# Minibinder designs against a Bacteroidota nicotinamide riboside kinase

The target was a nicotinamide riboside kinase from Bacteroidota, possibly a single domain of the protein.

Target sequence: MIRRISVTGPESTGKSWLAEKLSGYFGEPWVPEFSRDYLQKLDRPYEFLDILRIAEGQYAAENALAQDARKFLFCDTDFLVCHIWCRVKYGKSHPWIEMMLKRHLYAHYLLCNTDLPWEADPLREHPHLREKLLEIYIEELYERKLPFTLISGEGEARLAMALEALKQVNTEP

Starting binder, 66 residues: QLDYEIMEAAFEWVYDVMERNGVSLYSPEAVEILREVLDIMERSEDAEELIKSLRKLLKKYGLKIN

Structure prediction before any mutation:
């Protein structure tokens, strides 16, 4: 059975970069974030139910690409991202997303840290915004008892940390 | 529209039916079923209508409900 690996965390934390690097390292597929396509087509401000449609689209894309995987599928974004989006923006959850968080299990979550060492983000005006959001990710992962590793550092150090975390994920038949 | 608790119970029930019938959440078949379940949830005005519609859907996919 293939192992689905979630690459999760706040926006602009290098999720897509890491998912793509892992894909290249293992020769396995990766699932790009669905929300970009969905929001580009939207001719109005998004609403609570649009997050549900994004989660549905991500799920469909994930299952379509899973057919190409041999051992791993690296997923940029997951149901946790959509759930935290609902929680933070609207103060509520959707029961379908909650059911999927409970029943659709990833083998591991790679949580991308907002840390960029002393040189990384000179344009950050509110240095605690993503840090506070990261705290919410950690809280949800702990409360739901989901297996995760916080991925810190930059460049090859992040990839190396992710590879080390994945050694503990059982990939044997 | 439908209450959160009613929707939650209905999704868990659909999941149980799918699992008993060997339809994994990791399958392409589940994607289609759950998309239609979401559509039914959005259209239904009460629990009676919801359950009736979901039973019809699951039978359409050949799932044994028990």
């Amino acid at each position: 059975m293939i192992r689905r690996i979630s690459v999760t965390g706040p926006e602009s934390t290098g999720k897509s970069w890491l998912a793509e690097k892992l894909s290249g390292y293992f020769g396995e597929p990766w699932v790009p974030e669905f929300s970009r396509d969905y929001l580009q087509k939207l001719d109005r401000p998004y609403e609570f139910l649009d997050i549900l449609r994004i989660a549905e689209g991500q799920y469909a894309a994930e299952n379509a690409l899973a057919q190409d995987a041999r051992k791993f599928l690296f997923c940029d974004t997951d149901f946790l991202v959509c759930h935290i989006w609902c929680r933070v923006k609207y103060g509520k959850s959707h029961p379908w997303i909650e059911m999927m968080l409970k029943r659709h299990l990833y083998a591991h979550y790679l949580l991308c840290n907002t840390d960029l060492p002393w040189e990384a983000d000179p344009l950050r005006e509110h240095p605690h915004l993503r840090e506070k959001l990261l705290e919410i990710y950690i809280e949800e992962l702990y409360e739901r008892k989901l297996p995760f590793t916080l991925i810190s550092g930059e460049g090859e150090a992040r990839l190396a940390m992710a590879l080390e975390a994945l050694k503990q994920v059982n990939t044997e038949p | 529209q439908l209450d959160y608790e009613i929707m939650e119970a209905a999704f868990e029930w659909v999941y149980d039916v799918m699992e008993r019938n060997g339809v994994s959440l990791y399958s392409p078949e589940a994607v289609e079923i759950l998309r239609e379940v979401l559509d039914i949830m959005e259209r239904s005005e009460d629990a009676e209508e919801l359950i009736k519609s979901l039973r019809k859907l699951l039978k359409k996919y050949g799932l044994k409900i028990n």

The site was mostly helical. Its nonpolar patch, including target Leu52, Tyr59, Pro95, Trp96, Met99 and Met100, was accompanied by charged Arg4, Arg53, Glu56 and Arg103. The binder covered it with two helices and their connecting loop.

All structures were modeled, so every effect on binding is a prediction. Each design was built on and compared with the best so far, called the working design. Swapped residues belong to the binder.

## Leucine 34 to glutamate, leucine 38 to methionine

In the second helix, Leu34 touched target Tyr59 and Met100, while Leu38 touched Leu52, Glu56 and Trp96. The substitutions greatly reduced predicted affinity, leaving no reliable binding mode. Burying glutamate's charge against nonpolar residues was a likely cost.

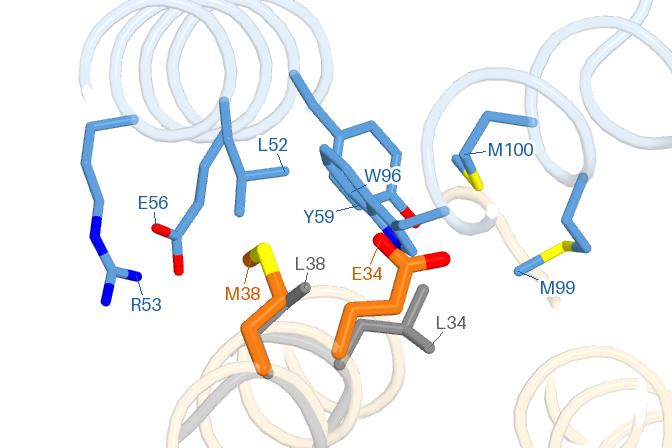
Leucine 34 to glutamate and leucine 38 to methionine, overlaid on the earlier pose near target Tyr59 and Trp96, with old side chains gray, new ones orange and target residues blue. Dashes in these pictures mark polar contacts in a single prediction; the description keeps to bonds found in a majority of the models.

## Tyrosine 15 to histidine, aspartate 39 to serine

First-helix Tyr15 lay against target Met99 and Arg103; second-helix Asp39 had no consistent partner. Given these swaps, predicted binding dropped steeply. The binder could not be placed with confidence, and the old contacts did not reveal which swap mattered.

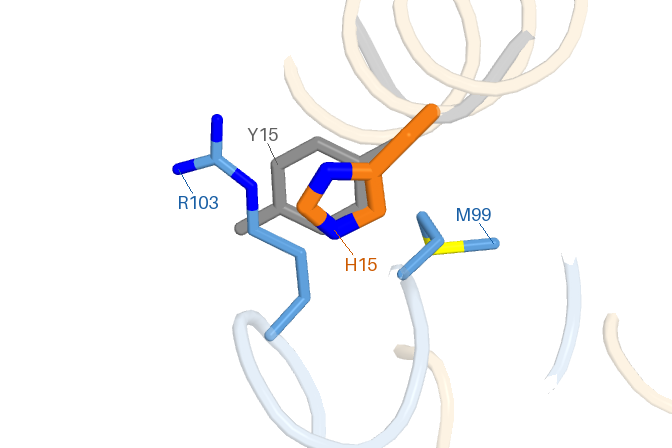
Tyrosine 15 to histidine, overlaid on the earlier pose beside target Met99 and Arg103.

## Tyrosine 15 to glutamate, proline 28 to threonine

Tyr15 covered target Met99 and Arg103, while Pro28, opening the second helix, grazed Asn63 and Gln67. Modeled engagement waned sharply, with no dependable pose. Losing an aromatic ring or proline's rigidity may have outweighed any attraction between glutamate and Arg103.

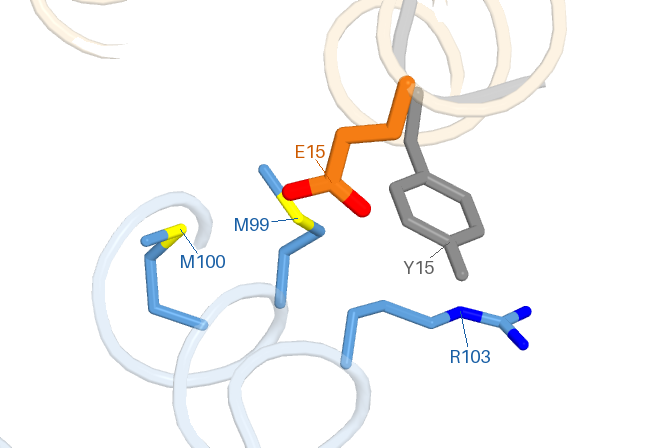
Tyrosine 15 to glutamate, overlaid on the earlier pose near target Met99, Met100 and Arg103.

## Methionine 7 to glycine, tyrosine 26 to valine

Met7 rested on target Pro95. Loop residue Tyr26 lay against target Arg4 and His104, hydrogen bonding through its backbone to Arg4 and through its side chain to the Leu105 backbone. With these swaps, the binder appeared in modeling to bind far less tightly. Its placement became uncertain, perhaps because glycine offers no packing and destabilizes helices.

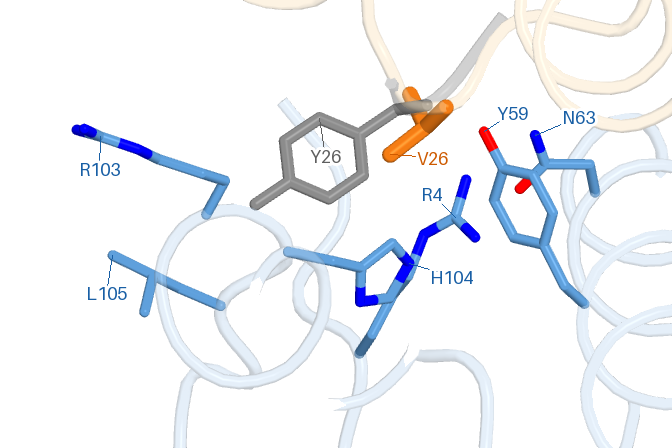
Tyrosine 26 to valine, overlaid on the earlier pose near target Arg4, His104 and Leu105.

## Glutamate 8 to lysine, arginine 35 to glutamate

Glu8 brushed target Pro95, and Arg35 leaned on target Glu56. The substitutions severely reduced computed affinity, and no convincing complex emerged. Glutamate 35 may have been repelled by Glu56, although both charges were reversed together.

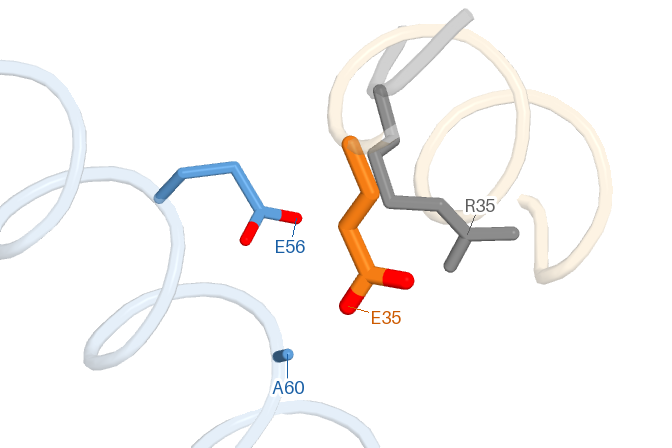
Arginine 35 to glutamate, with target Glu56 and Ala60.

## Leucine 25 to tyrosine, tyrosine 26 to glutamine

Loop residue Leu25 nestled against target Met100, Arg103 and His104, its backbone hydrogen bonding to Tyr59 and Asn63. Tyr26 touched target Arg4, His104 and Leu105. Predicted binding fell a long way.

Tyr25 kept the packing and bonded to the target's Arg103 backbone, while Gln26 bonded to His104. However, the loop lost its hydrogen bonds to Arg4, Leu105 and Asn63, including the one from binder Ser27. This disrupted anchoring probably outweighed the new contacts, some of them on the first helix.

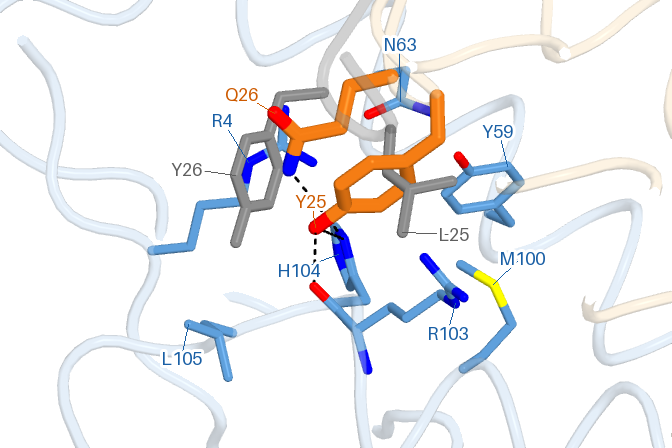
Leucine 25 to tyrosine and tyrosine 26 to glutamine, with target Arg4, Tyr59, Asn63 and His104.

## Glutamate 12 to serine, tyrosine 15 to arginine

Glu12 formed salt bridges with target Lys102 and Arg103, and Tyr15 also touched Arg103. Predicted engagement weakened greatly, leaving the pose unresolved. Removing an acid and adding a base probably suited this positive patch poorly.

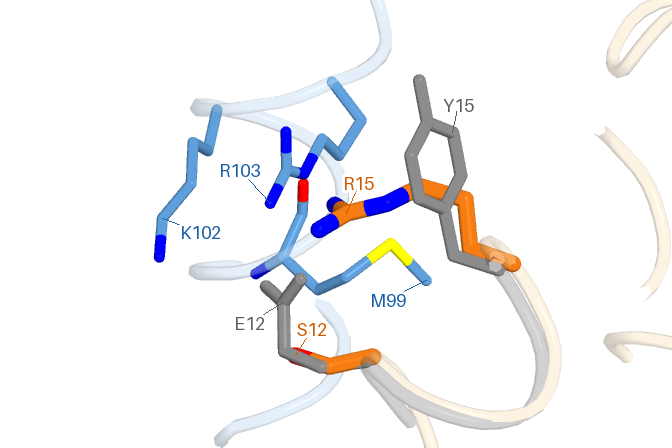
Glutamate 12 to serine and tyrosine 15 to arginine, overlaid on the earlier pose near target Lys102 and Arg103.

## Tyrosine 4 to glutamine, tyrosine 26 to phenylalanine

Tyr4 covered target Ser93, His94 and Pro95, while Tyr26 donated a hydrogen bond to target Leu105. The modeled binder appeared to hold much less tightly and had no trustworthy pose. One swap removed a ring and the other a hydroxyl, but their costs could not be separated.

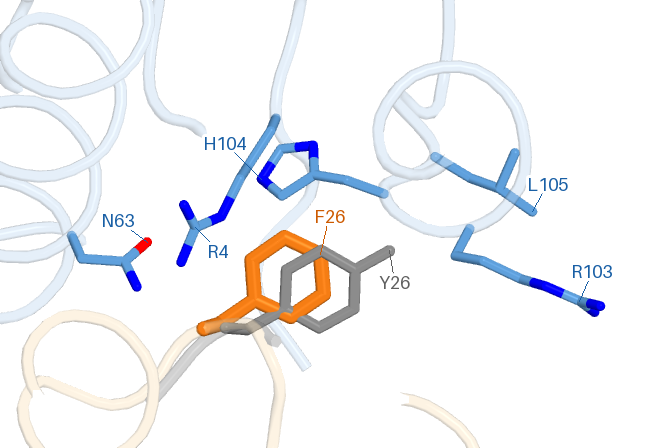
Tyrosine 26 to phenylalanine, overlaid on the earlier pose near target Arg4, His104 and Leu105.

## Glutamate 8 to leucine, leucine 38 to lysine

Glu8 skimmed target Pro95, and Leu38 sat among target Leu52, Glu56 and Trp96. The substitutions reduced predicted affinity. Leu8 packed against Pro95 and Met99, and Lys38 kept its neighbors while forming a salt bridge with Glu56. Stripping water from lysine in a partly nonpolar setting may have cost more than the bridge returned.

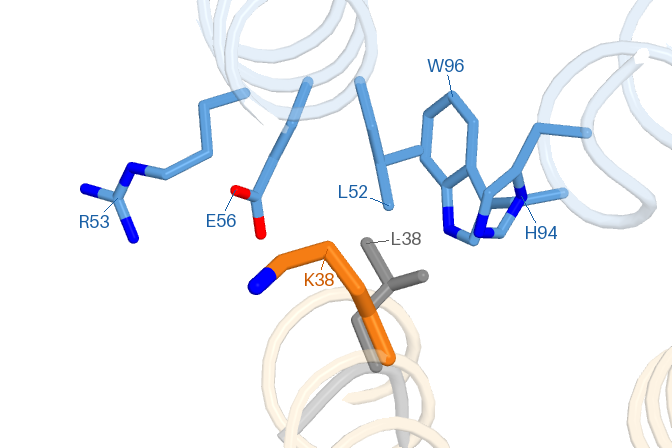
Leucine 38 to lysine, with target Leu52, Glu56 and Trp96.

## Glutamate 12 to arginine, aspartate 39 to threonine

Glu12 paired with target Lys102 and Arg103, whereas Asp39 made no lasting contact. Computed binding dropped heavily, and no credible pose remained. Arginine facing a positive patch suggested repulsion, though losing Asp39 could also have mattered.

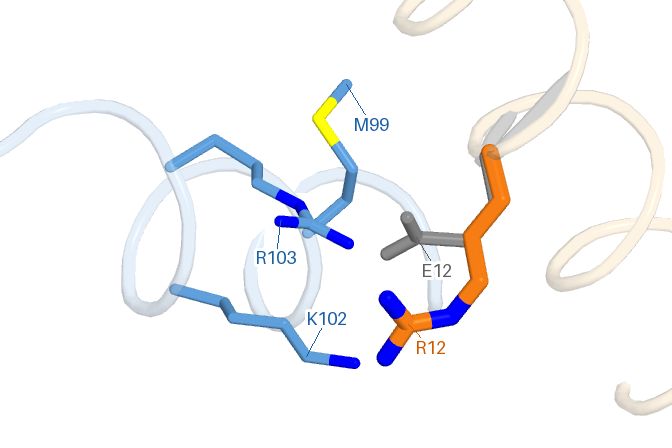
Glutamate 12 to arginine, overlaid on the earlier pose near target Lys102 and Arg103.

## Tyrosine 4 to histidine, tyrosine 26 to arginine

Tyr4 touched target Ser93 through Pro95, and Tyr26 spanned target Arg4, His104 and Leu105. Modeled engagement waned. His4 lost target His94; Arg26 kept the Leu105 bond but lost His104 and the backbone bond to Arg4. Like charges probably contributed, as Arg26 sat near target Arg4 and binder Glu8 approached target Glu98.

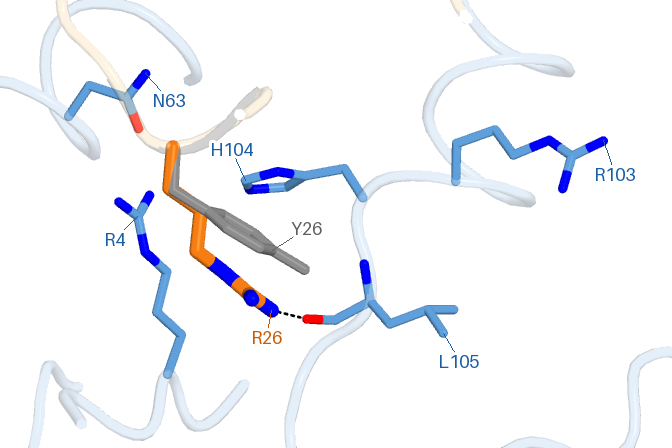
Tyrosine 26 to arginine, with target Arg4, His104 and Leu105.

## Glutamate 8 to alanine, valine 31 to alanine

Glu8 made glancing contact with target Pro95, while second-helix Val31 met target Tyr59, Ala60 and Asn63. With these swaps, the binder appeared in modeling to bind more tightly, and this became the working design.

Ala8 still brushed Pro95. Ala31 kept Tyr59 and Ala60 but lost Asn63, and binder Tyr4 left target Ser93. The contacts did not explain the gain; alanine's preference for helices may have helped at either position.

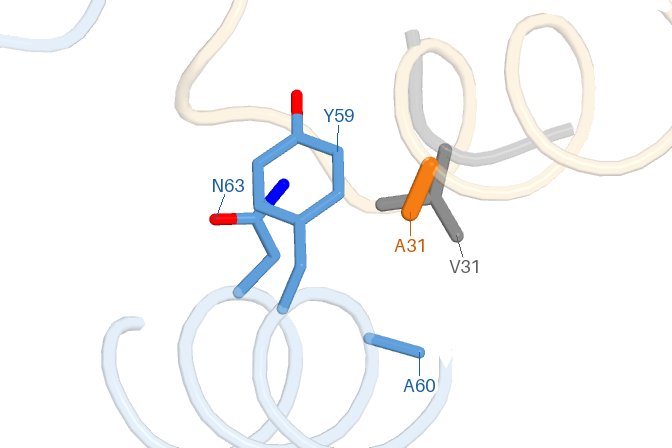
Valine 31 to alanine, with target Tyr59, Ala60 and Asn63.

## Glutamate 12 to aspartate, tyrosine 15 to histidine

In the new working design, Glu12 touched target Met99 and paired with Arg103, which Tyr15 also touched. The substitutions were roughly neutral for predicted affinity and were not kept. Asp12 lost Met99 but preserved the salt bridge, and His15 stayed against Arg103. Histidine's earlier poor showing therefore probably depended on the accompanying swap or the older background.

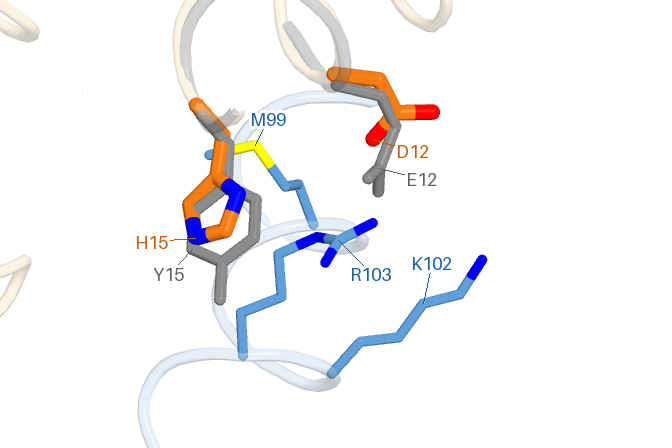
Glutamate 12 to aspartate and tyrosine 15 to histidine, with target Met99, Lys102 and Arg103.

## Tyrosine 15 to tryptophan, leucine 25 to isoleucine

Tyr15 rested on target Arg103, and Leu25 on target Met100, Arg103 and His104. Predicted binding stayed about level, so the working design stood. Trp15 still met Arg103, while Ile25 lost its packing but retained the backbone bonds to Tyr59 and Asn63. New contacts from binder Phe11 to target Met100 and binder Leu34 to target Trp96 may have compensated.

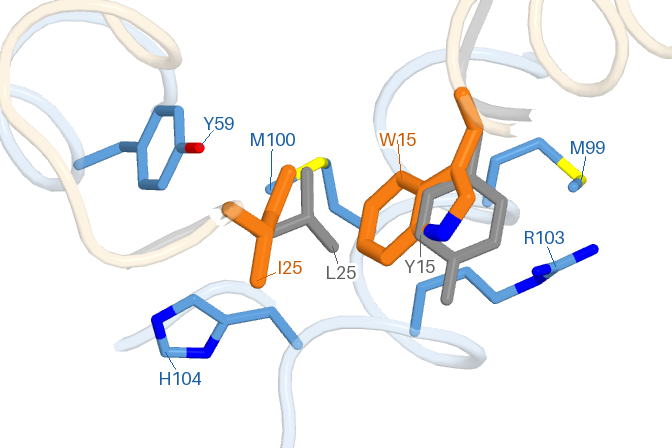
Tyrosine 15 to tryptophan and leucine 25 to isoleucine, with target Tyr59, Met100 and Arg103.

## Phenylalanine 11 to leucine, tyrosine 26 to isoleucine

First-helix Phe11 touched target His94, Pro95, Trp96 and Met99; Tyr26 touched target Arg4, His104 and Leu105. Computed engagement persisted essentially unchanged, and neither swap was adopted. Leu11 held Pro95 and Trp96, while Ile26 kept only its packing and backbone bond with Arg4. Tyrosine's ring and hydroxyl thus seemed dispensable in this background.

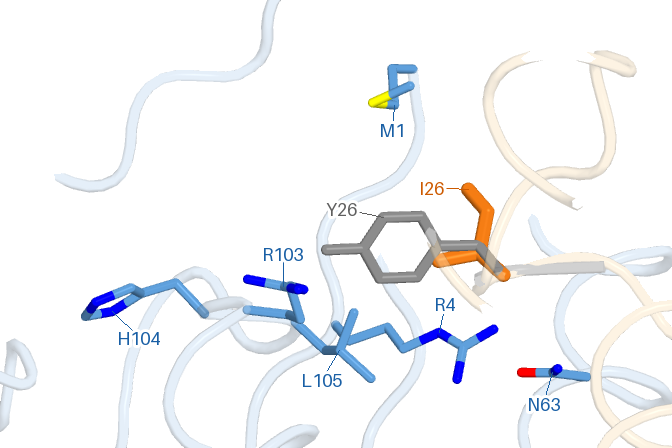
Tyrosine 26 to isoleucine, with target Arg4, His104 and Leu105.

## Glutamate 32 to alanine, leucine 34 to phenylalanine

Second-helix Glu32 had no stable partner, and Leu34 touched target Tyr59 and Met100. With these swaps, the binder was predicted to bind more tightly, and both were kept. Ala32 remained out of contact, while Phe34 packed against Trp96 and Met99 instead. The ring plausibly filled this nonpolar patch better, though alanine may also have steadied the helix.

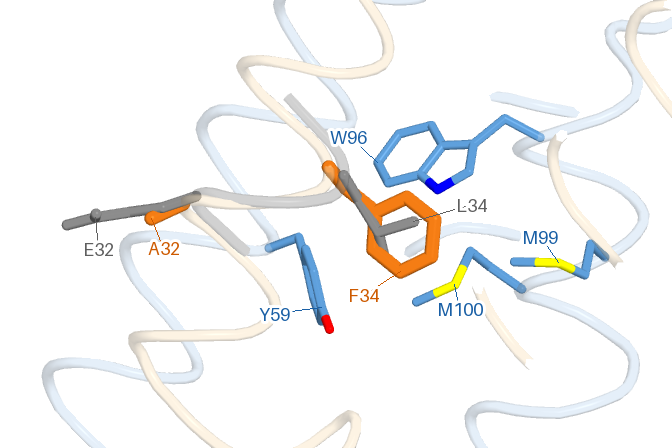
Glutamate 32 to alanine and leucine 34 to phenylalanine, with target Tyr59, Trp96, Met99 and Met100.

## The resulting binder

This last design was the best overall, with a confidently modeled interface. It differed from the start by alanines at 8, 31 and 32 and phenylalanine at 34.

Final sequence: QLDYEIMAAAFEWVYDVMERNGVSLYSPEAAAIFREVLDIMERSEDAEELIKSLRKLLKKYGLKIN

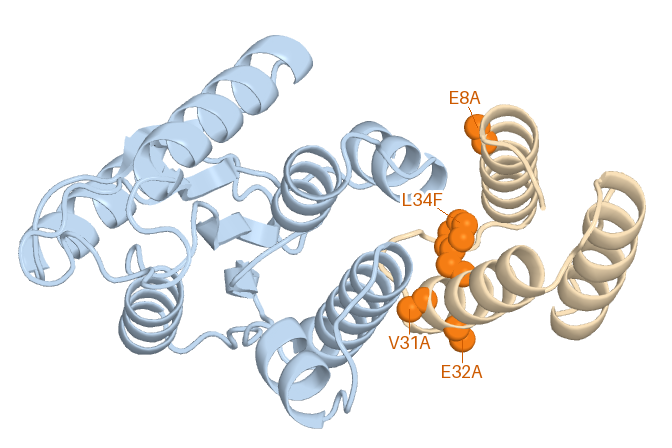
The final complex, with the target pale blue, the binder pale orange and side chains changed from the start as orange spheres.

## What the target wants

The predictions favored nonpolar side chains at binder positions 7, 11, 34 and 38 over the patch around target Pro95, Trp96 and Met99, with tyrosine at 4 alongside. Alanine suited position 31, against target Tyr59 and Ala60. Loop positions 25 to 27 supplied backbone hydrogen bonds to target Arg4, Tyr59 and Asn63, and isoleucine was tolerated at 25 or 26.

Target Arg103 was best met by an acid at 12 and an aromatic ring at 15. In the final model, binder Arg35 lay against target Glu56, while binder Asp39 and Glu42 formed salt bridges with target Arg53.

The predictions argued against charges at 34 or 38, arginine at 12, 15 or 26, glutamate at 15 or 35, glycine at 7, and disturbing the loop's backbone bonds. Because every swap came paired with another, these preferences remained inferences.